# Fitting a nanobody to a Streptomyces dehydratase

How does a binder grip a surface that mixes oily side chains, charges and exposed backbone? Hydrophobic groups need a close fit, while polar groups need partners to replace the water they lose. That is the problem a site on this Streptomyces dehydratase poses for a nanobody. All structures and binding effects here are computed predictions, and nothing has been measured.

Target sequence: MPAAPCSPVGAAPGVLDRAEDGARTVVTVDVDEQVFPGHYPGFPIFPGVCIVECVHRSALATAPAVAGAAWRLSAIESTRFLSPVYPGDRLTTELRWSRQAGSWRCTATASTERGPAAHVRLRFETEPTT

Starting nanobody: QVQLVESGGGLVQPGGSLRLSCAASGISFIILLSGWYRQAPGKQRELVARSFYNGFTDYADSVKGRFTISRDNDKSTVYLQMNSLKPEDTAVYYCNIIYLDLEDGRIALSWGQGTQVTVSS

Structure prediction before any mutation:
Amino acid sequence: MPAAPCSPVGAAPGVLDRAEDGARTVVTVDVDEQVFPGHYPGFPIFPGVCIVECVHRSALATAPAVAGAAWRLSAIESTRFLSPVYPGDRLTTELRWSRQAGSWRCTATASTERGPAAHVRLRFETEPTT
Amino acid sequence: QVQLVESGGGLVQPGGSLRLSCAASGISFIILLSGWYRQAPGKQRELVARSFYNGFTDYADSVKGRFTISRDNDKSTVYLQMNSLKPEDTAVYYCNIIYLDLEDGRIALSWGQGTQVTVSS
């Protein structure tokens, strides 16, 4: 049995590269993605909340390591949706991390082959794991 | 700002059931994505279940078939029905939502403060 369709909102993103304070990731928006039903039937567009979730998962997958702690999304600080994302698109997310007064900010641009699709800014807090 | 209050946690025996509620209140909003997370001592907060605006739901493998997320839009309340509970389900359970704020058109996030679930004999 094949694995359940790998939803960009469910599966870990592919990591293209990492740097000290940034990363790039990619997901392919499956033509059979289960979030499409009920959203513009007959002309499906990947919902903005799903783009945010892809960014969130990309941020978690590439977050800088912090000993004895884990990351928790504490706020969605900003979202700007610039262009639609369609079934079959490759959604590439460029992320940067910066420290902000006792928390961490992740800024991201999600893009398709047609250009930028969204700008997203997330705030994370660390939580002790030990 | 939307405020979330969880309830329904408690002490239950293995095999028992609990229903968690997450009541949302505050400004005019539309829930786009709702979720239940849990955090056991010494572990990261992990996704348990989530529900999208269109009714699509997904679940952590460890709870599939035992837990069901649902919501009542008229009450602005998200539920987690937990059946066949196991000791490893013991954790603080948190709800969150990602919502459209109808006053300013922005997408925002709120977390609840958590409710304890303890499964022990």

Numbering is sequential along each chain, with no antibody scheme. Residues belong to the nanobody unless called the target's, and CDR1 to CDR3 are its binding loops. Each trial alters the parent, the best design so far.

## Trial 1: leucine 33 to isoleucine, arginine 50 to proline, isoleucine 107 to methionine

What does altering all three loops do?

Result: The variant ranks far worse, with no reliable pose. In the parent, Leu33 and Ile107 touch the target's Val49 and Phe81, respectively. Arg50 bonds to the target's Val9 backbone and forms a salt bridge with its Glu53. Proline can do neither, a plausible cost.

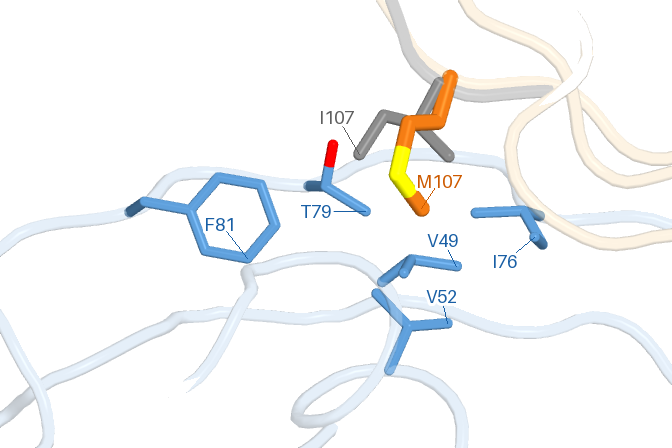
Isoleucine 107 to methionine on the parent's pose near the target's Phe81, with the old side chain gray, the new orange and the target blue. Each close-up shows one of several predicted models, with close polar atoms joined by dashes; some don't hold up in repeat predictions, and the text doesn't count them.

## Trial 2: phenylalanine 52 to methionine, isoleucine 98 to leucine

Are hydrophobic side chains interchangeable here?

Result: This pair ranks far worse and cannot be placed confidently. Phe52 rests on the target's Val9, Val35 and Cys50, and Ile98 on its Val49 and Ile76. Both replacements stay oily, suggesting that shape matters.

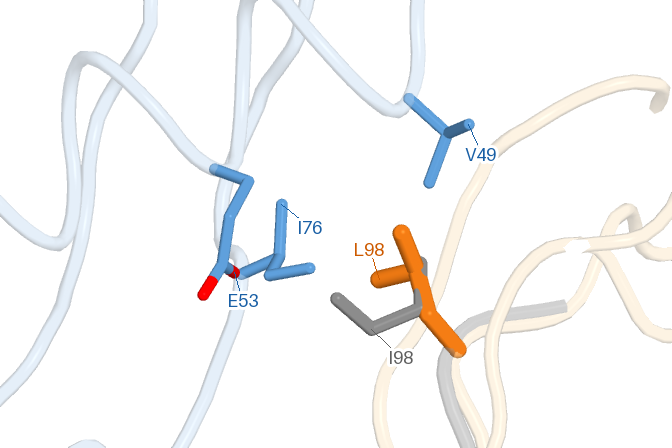
Isoleucine 98 to leucine on the parent's pose, near the target's Val49 and Ile76.

## Trial 3: arginine 106 to valine, alanine 108 to arginine

What if a positive charge moves along CDR3?

Result: The design ranks better and becomes the parent. Position 106 has no lasting target contact before or after, and either residue at 108 only grazes the target's Ile76. The contacts leave the gain unexplained.

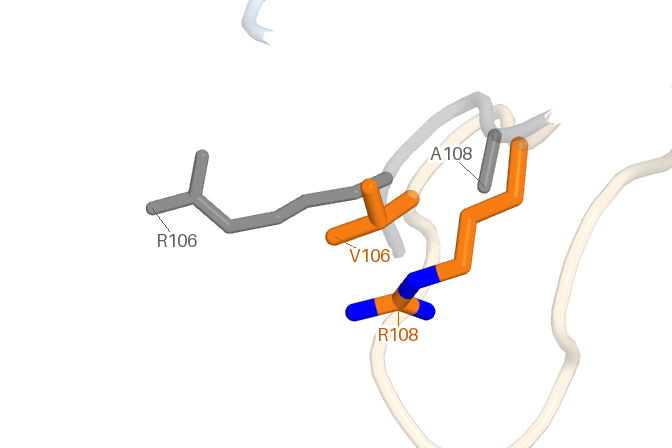
Arginine 106 to valine and alanine 108 to arginine, with no target residue close enough to draw.

## Trial 4: phenylalanine 56 to tyrosine, leucine 109 to glycine

How do an added hydroxyl and a deleted side chain fare?

Result: Far worse than the parent, with no dependable pose. Phe56, in CDR2, contacts the target's Gln34 and Val35. Leu109 lies along the target's strand from Leu73 to Ile76, and glycine would give up that packing while loosening CDR3.

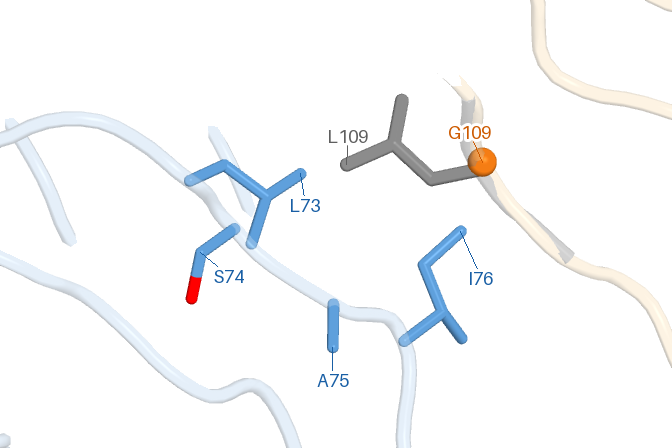
Leucine 109 to glycine on the parent's pose, beside the target's Leu73 to Ile76.

## Trial 5: phenylalanine 56 to arginine, leucine 100 to alanine

What comes of removing two hydrophobic groups?

Result: The ranking is far worse, and the pose uncertain. Arginine puts a charge where Phe56 meets the target's Gln34 and Val35. Leu100 has no persistent target contact but might support CDR3's shape.

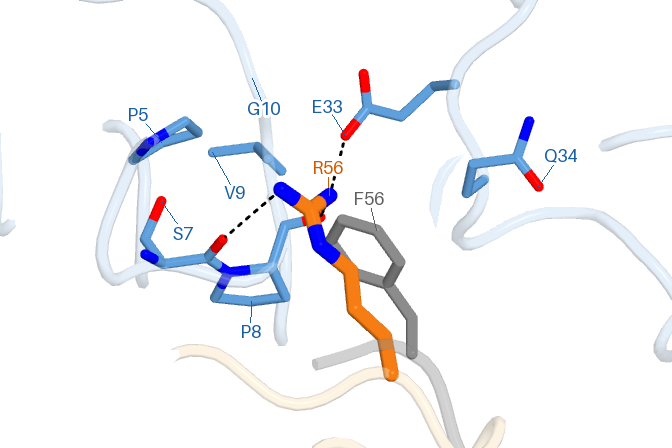
Phenylalanine 56 to arginine, near the target's Pro8, Glu33 and Gln34.

## Trial 6: leucine 32 to alanine, phenylalanine 52 to histidine

Do a shorter side chain and a polar ring fit?

Result: Together they rank far worse, leaving no trustworthy pose. Leu32, in CDR1, touches the target's helical Val49, which alanine may not reach. Histidine probably suits the target's Val9, Val35 and Cys50 less well than Phe52.

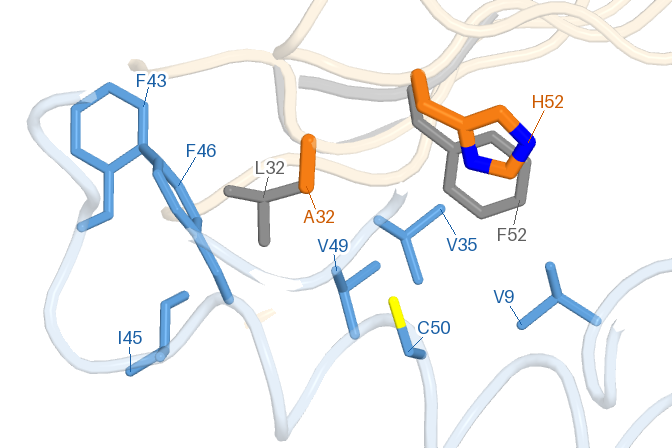
Leucine 32 to alanine and phenylalanine 52 to histidine on the parent's pose, near the target's Val35 and Val49.

## Trial 7: phenylalanine 56 to tyrosine, leucine 102 to arginine

How does tyrosine fare with a different partner?

Result: This variant ranks worse. Tyr56 loses Phe56's hold on the target's Gln34 and Val35, while neither residue at 102 engages the target steadily. The lost packing may be responsible, though the substitutions are not tested separately.

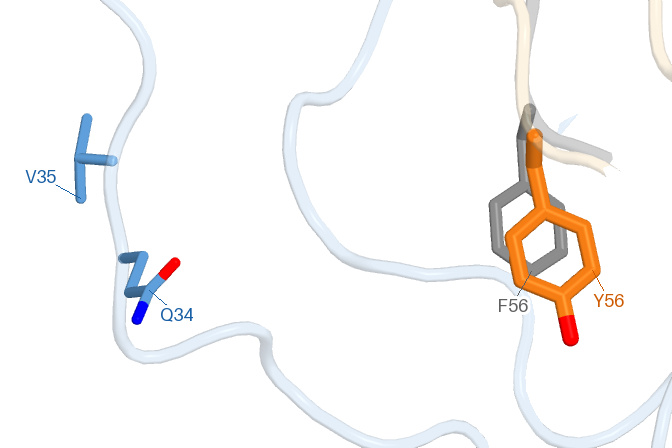
Phenylalanine 56 to tyrosine, by the target's Gln34 and Val35.

## Trial 8: leucine 32 to glutamine, leucine 109 to proline

What happens when an amide and a ring replace leucines?

Result: The design ranks far worse and has no convincing pose. Glutamine brings polarity to Leu32's contact with the target's Val49. Proline restricts the backbone and probably cannot reproduce Leu109's fit along the target's strand.

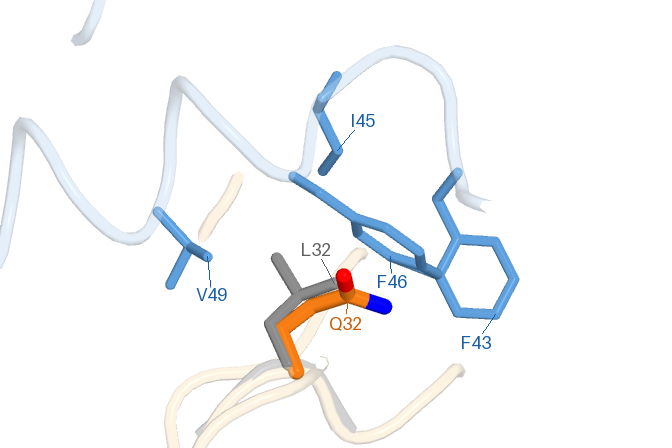
Leucine 32 to glutamine on the parent's pose, near the target's Phe46 and Val49.

## Trial 9: phenylalanine 56 to methionine, leucine 109 to methionine

Does flexibility help?

Result: The two methionines rank far worse, with placement unresolved. Phe56's ring against the target's Val35 and Leu109's branch against its strand both become floppy chains, which may fit less snugly.

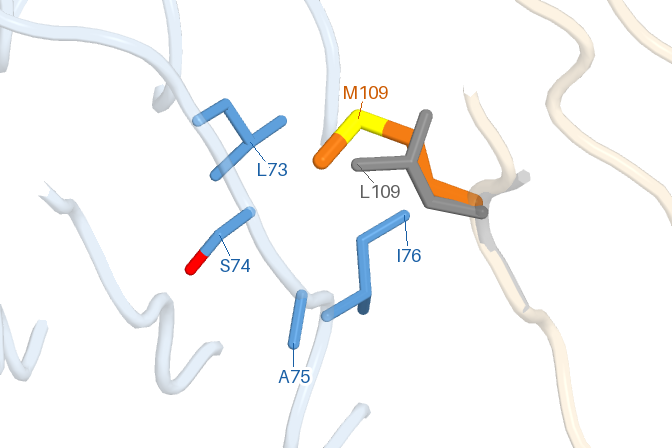
Leucine 109 to methionine on the parent's pose, beside the target's Leu73 to Ile76.

## Trial 10: leucine 32 to methionine, isoleucine 107 to proline

What about making one position flexible and another rigid?

Result: Far worse, with no credible pose. Methionine reshapes Leu32's contact with the target's Val49. Proline could disturb Ile107's packing on the target's Phe81, and lacks a backbone NH for hydrogen bonding.

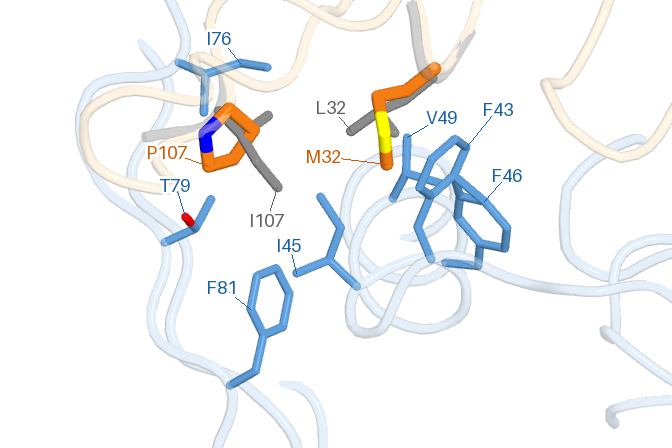
Leucine 32 to methionine and isoleucine 107 to proline on the parent's pose, near the target's Val49 and Phe81.

## Trial 11: isoleucine 30 to tyrosine, tyrosine 53 to aspartate, phenylalanine 56 to isoleucine

What does redistributing the aromatic rings do?

Result: The variant ranks far worse, and its pose shifts. Asp53 trades Tyr53's hydrogen bond to the target's Val35 backbone for one to its His39. Ile56 keeps Phe56's contacts, and position 30 still has no steady partner.

Elsewhere, Phe52 slides from the target's Val9 to its Pro8, while Arg50 and Asn54 lose their bonds to the target's Val9 and Gln34 backbones. One new bond apparently cannot offset the disruption.

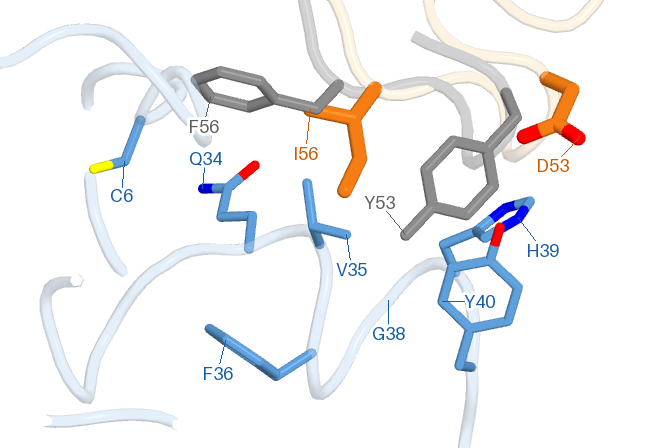
Tyrosine 53 to aspartate and phenylalanine 56 to isoleucine, near the target's Gln34, Val35 and His39.

## Trial 12: tyrosine 53 to isoleucine, phenylalanine 56 to valine, arginine 108 to methionine

Do aliphatic side chains suit these positions?

Result: They rank far worse, and no pose is reliable. Arg108 only brushes the target's Ile76, so the likelier cost is losing Tyr53, bonded to the target's Val35 backbone, and the ring of nearby Phe56.

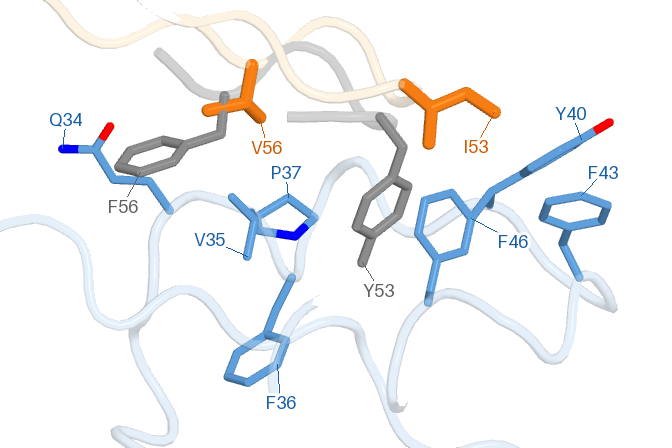
Tyrosine 53 to isoleucine and phenylalanine 56 to valine, near the target's Gln34, Val35 and Pro37.

## Trial 13: leucine 33 to histidine, phenylalanine 56 to tyrosine

How do two polar rings perform?

Result: The pair ranks far worse, without a secure pose. In this parent, Leu33 leans on the target's Glu53 and Phe56 on its Gln34 and Val35. Tyr56 does less badly in trial 7's pairing, hinting that histidine fits poorly.

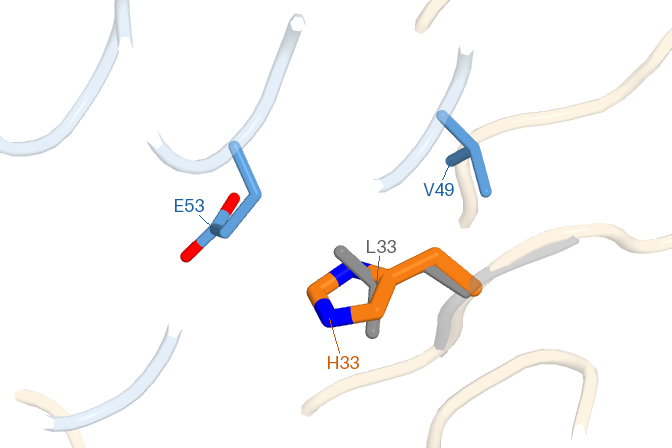
Leucine 33 to histidine on the parent's pose, near the target's Val49 and Glu53.

## Trial 14: leucine 32 to valine, phenylalanine 52 to tryptophan, leucine 109 to isoleucine

What if size and branching change?

Result: This combination ranks far worse and cannot be docked with confidence. Valine shortens Leu32's reach toward the target's Val49, tryptophan may crowd Phe52's site, and isoleucine moves Leu109's branch toward the backbone. Any could spoil the fit.

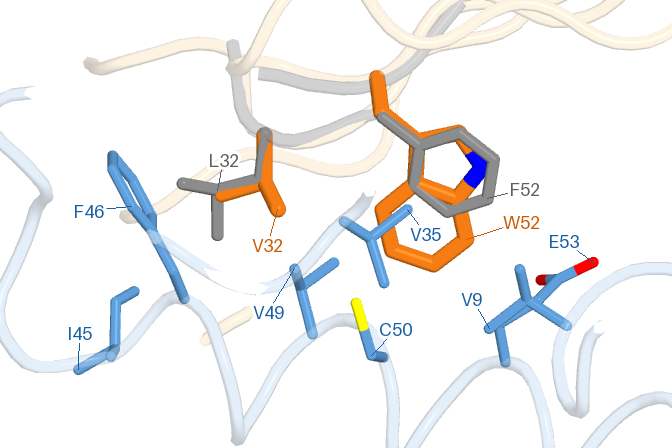
Leucine 32 to valine and phenylalanine 52 to tryptophan on the parent's pose, near the target's Val35 and Val49.

## Trial 15: phenylalanine 56 to leucine, leucine 100 to isoleucine, leucine 109 to phenylalanine

Can leucine and phenylalanine trade places?

Result: The swap, with Ile100, ranks far worse, and its pose is doubtful. Leu100 has no steady contact to lose. Position 56 loses its ring beside the target's Val35, while Phe109 may be the wrong shape for the target's strand.

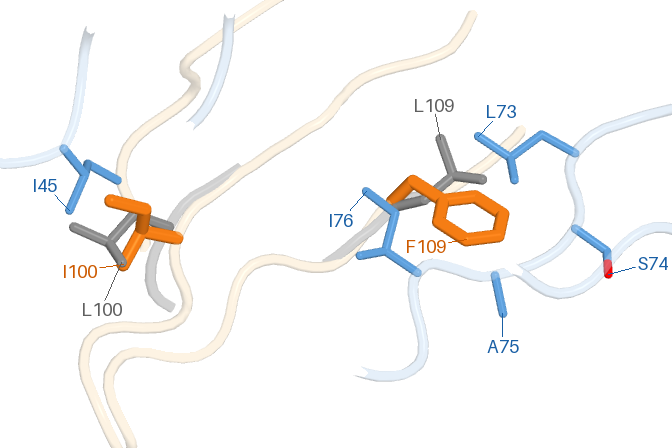
Leucine 100 to isoleucine and leucine 109 to phenylalanine on the parent's pose, near the target's Ile45 and Leu73 to Ile76.

## Trial 16: tyrosine 53 to alanine, asparagine 54 to isoleucine, arginine 108 to glutamine

What does a less polar CDR2 bring?

Result: A far worse ranking, with no clear pose. Tyr53 and Asn54 hydrogen-bond to the target's Val35 and Gln34 backbones, and the new side chains cannot make such bonds. That probably matters more than Arg108's faint contact.

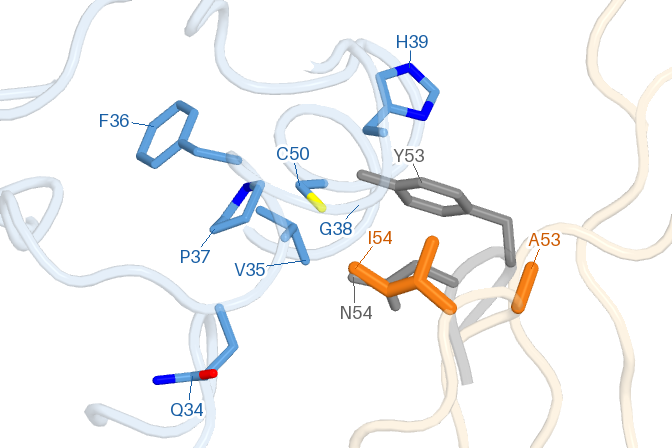
Tyrosine 53 to alanine and asparagine 54 to isoleucine, near the target's Gln34, Val35 and His39.

## Trial 17: isoleucine 30 to glutamate, leucine 100 to proline, isoleucine 107 to glutamate

How do two acids and a proline fare?

Result: They rank far worse, with no settled pose. Of the original residues, only Ile107 steadily touches the target, at Phe81, an unpromising neighbor for a carboxylate. Proline might also distort CDR3.

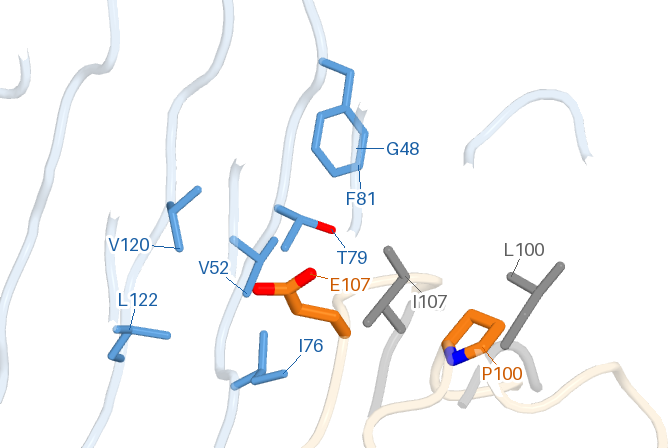
Leucine 100 to proline and isoleucine 107 to glutamate on the parent's pose, near the target's Ile76 and Phe81.

## Trial 18: isoleucine 30 to arginine, serine 34 to alanine, valine 106 to glutamine

What follows from changing CDR1 and adding an amide to CDR3?

Result: The design ranks better and replaces the parent. Where Val106 has no stable contact, Gln106 hydrogen-bonds to both backbone and side chain of the target's Thr79. Arg50 also no longer sits near the like charge of the target's Arg57. Positions 30 and 34 have no steady contacts before or after. The new bonds plausibly help, but no substitution is isolated.

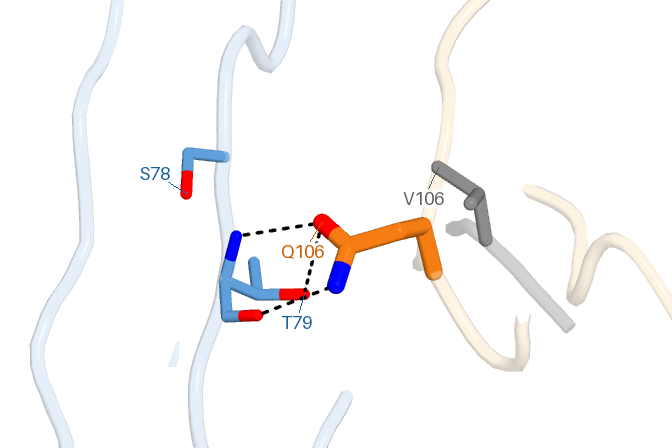
Valine 106 to glutamine, beside the target's Ser78 and Thr79.

## The final design

The best design comes from trial 18 and ranks far better than the start, with a confidently predicted interface. It carries Arg30, Ala34, Gln106 and Arg108.

Final nanobody: QVQLVESGGGLVQPGGSLRLSCAASGISFRILLAGWYRQAPGKQRELVARSFYNGFTDYADSVKGRFTISRDNDKSTVYLQMNSLKPEDTAVYYCNIIYLDLEDGQIRLSWGQGTQVTVSS

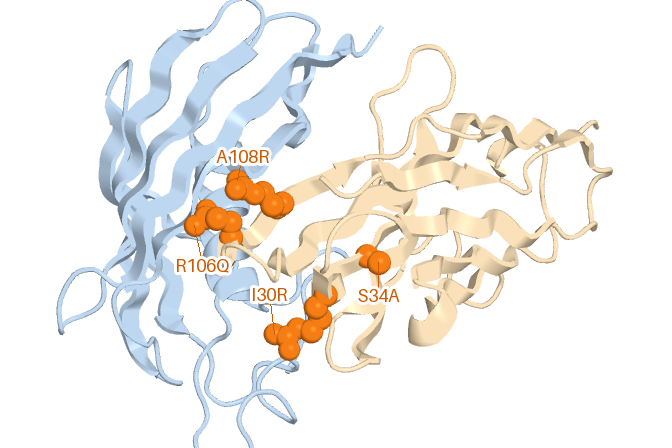
The final complex, with the target pale blue, the nanobody pale orange and side chains that differ from the start as orange spheres.

## What this target wants

The predictions favor closely fitted hydrophobic side chains: Leu32 on the target's Val49, Ile98 on its Ile76, Ile107 on its Phe81 and Leu109 along its Leu73 to Ile76. In CDR2 they favor aromatic rings, with Phe52 against the target's Pro8, Tyr53 against its His39, Pro47 and Val49, and Phe56 against its Gln34.

Hydrogen-bonding residues complete the modelled grip. Tyr53, Asn54, Gln106 and Arg108 bond to the target's backbone at Val35, Gln34, Thr79 and Glu77, respectively, and framework Trp111 does so at the target's Leu73. Arg50 and framework Arg45 form salt bridges with the target's Glu53 and Glu127.

The predictions disfavor prolines in the binding loops, charges at hydrophobic contacts and even conservative reshaping of the packed residues, although substitutions always come in groups, so individual blame is uncertain. Both gains arise at positions with little or no prior target contact, making such positions the favored place to explore while the established contacts are kept.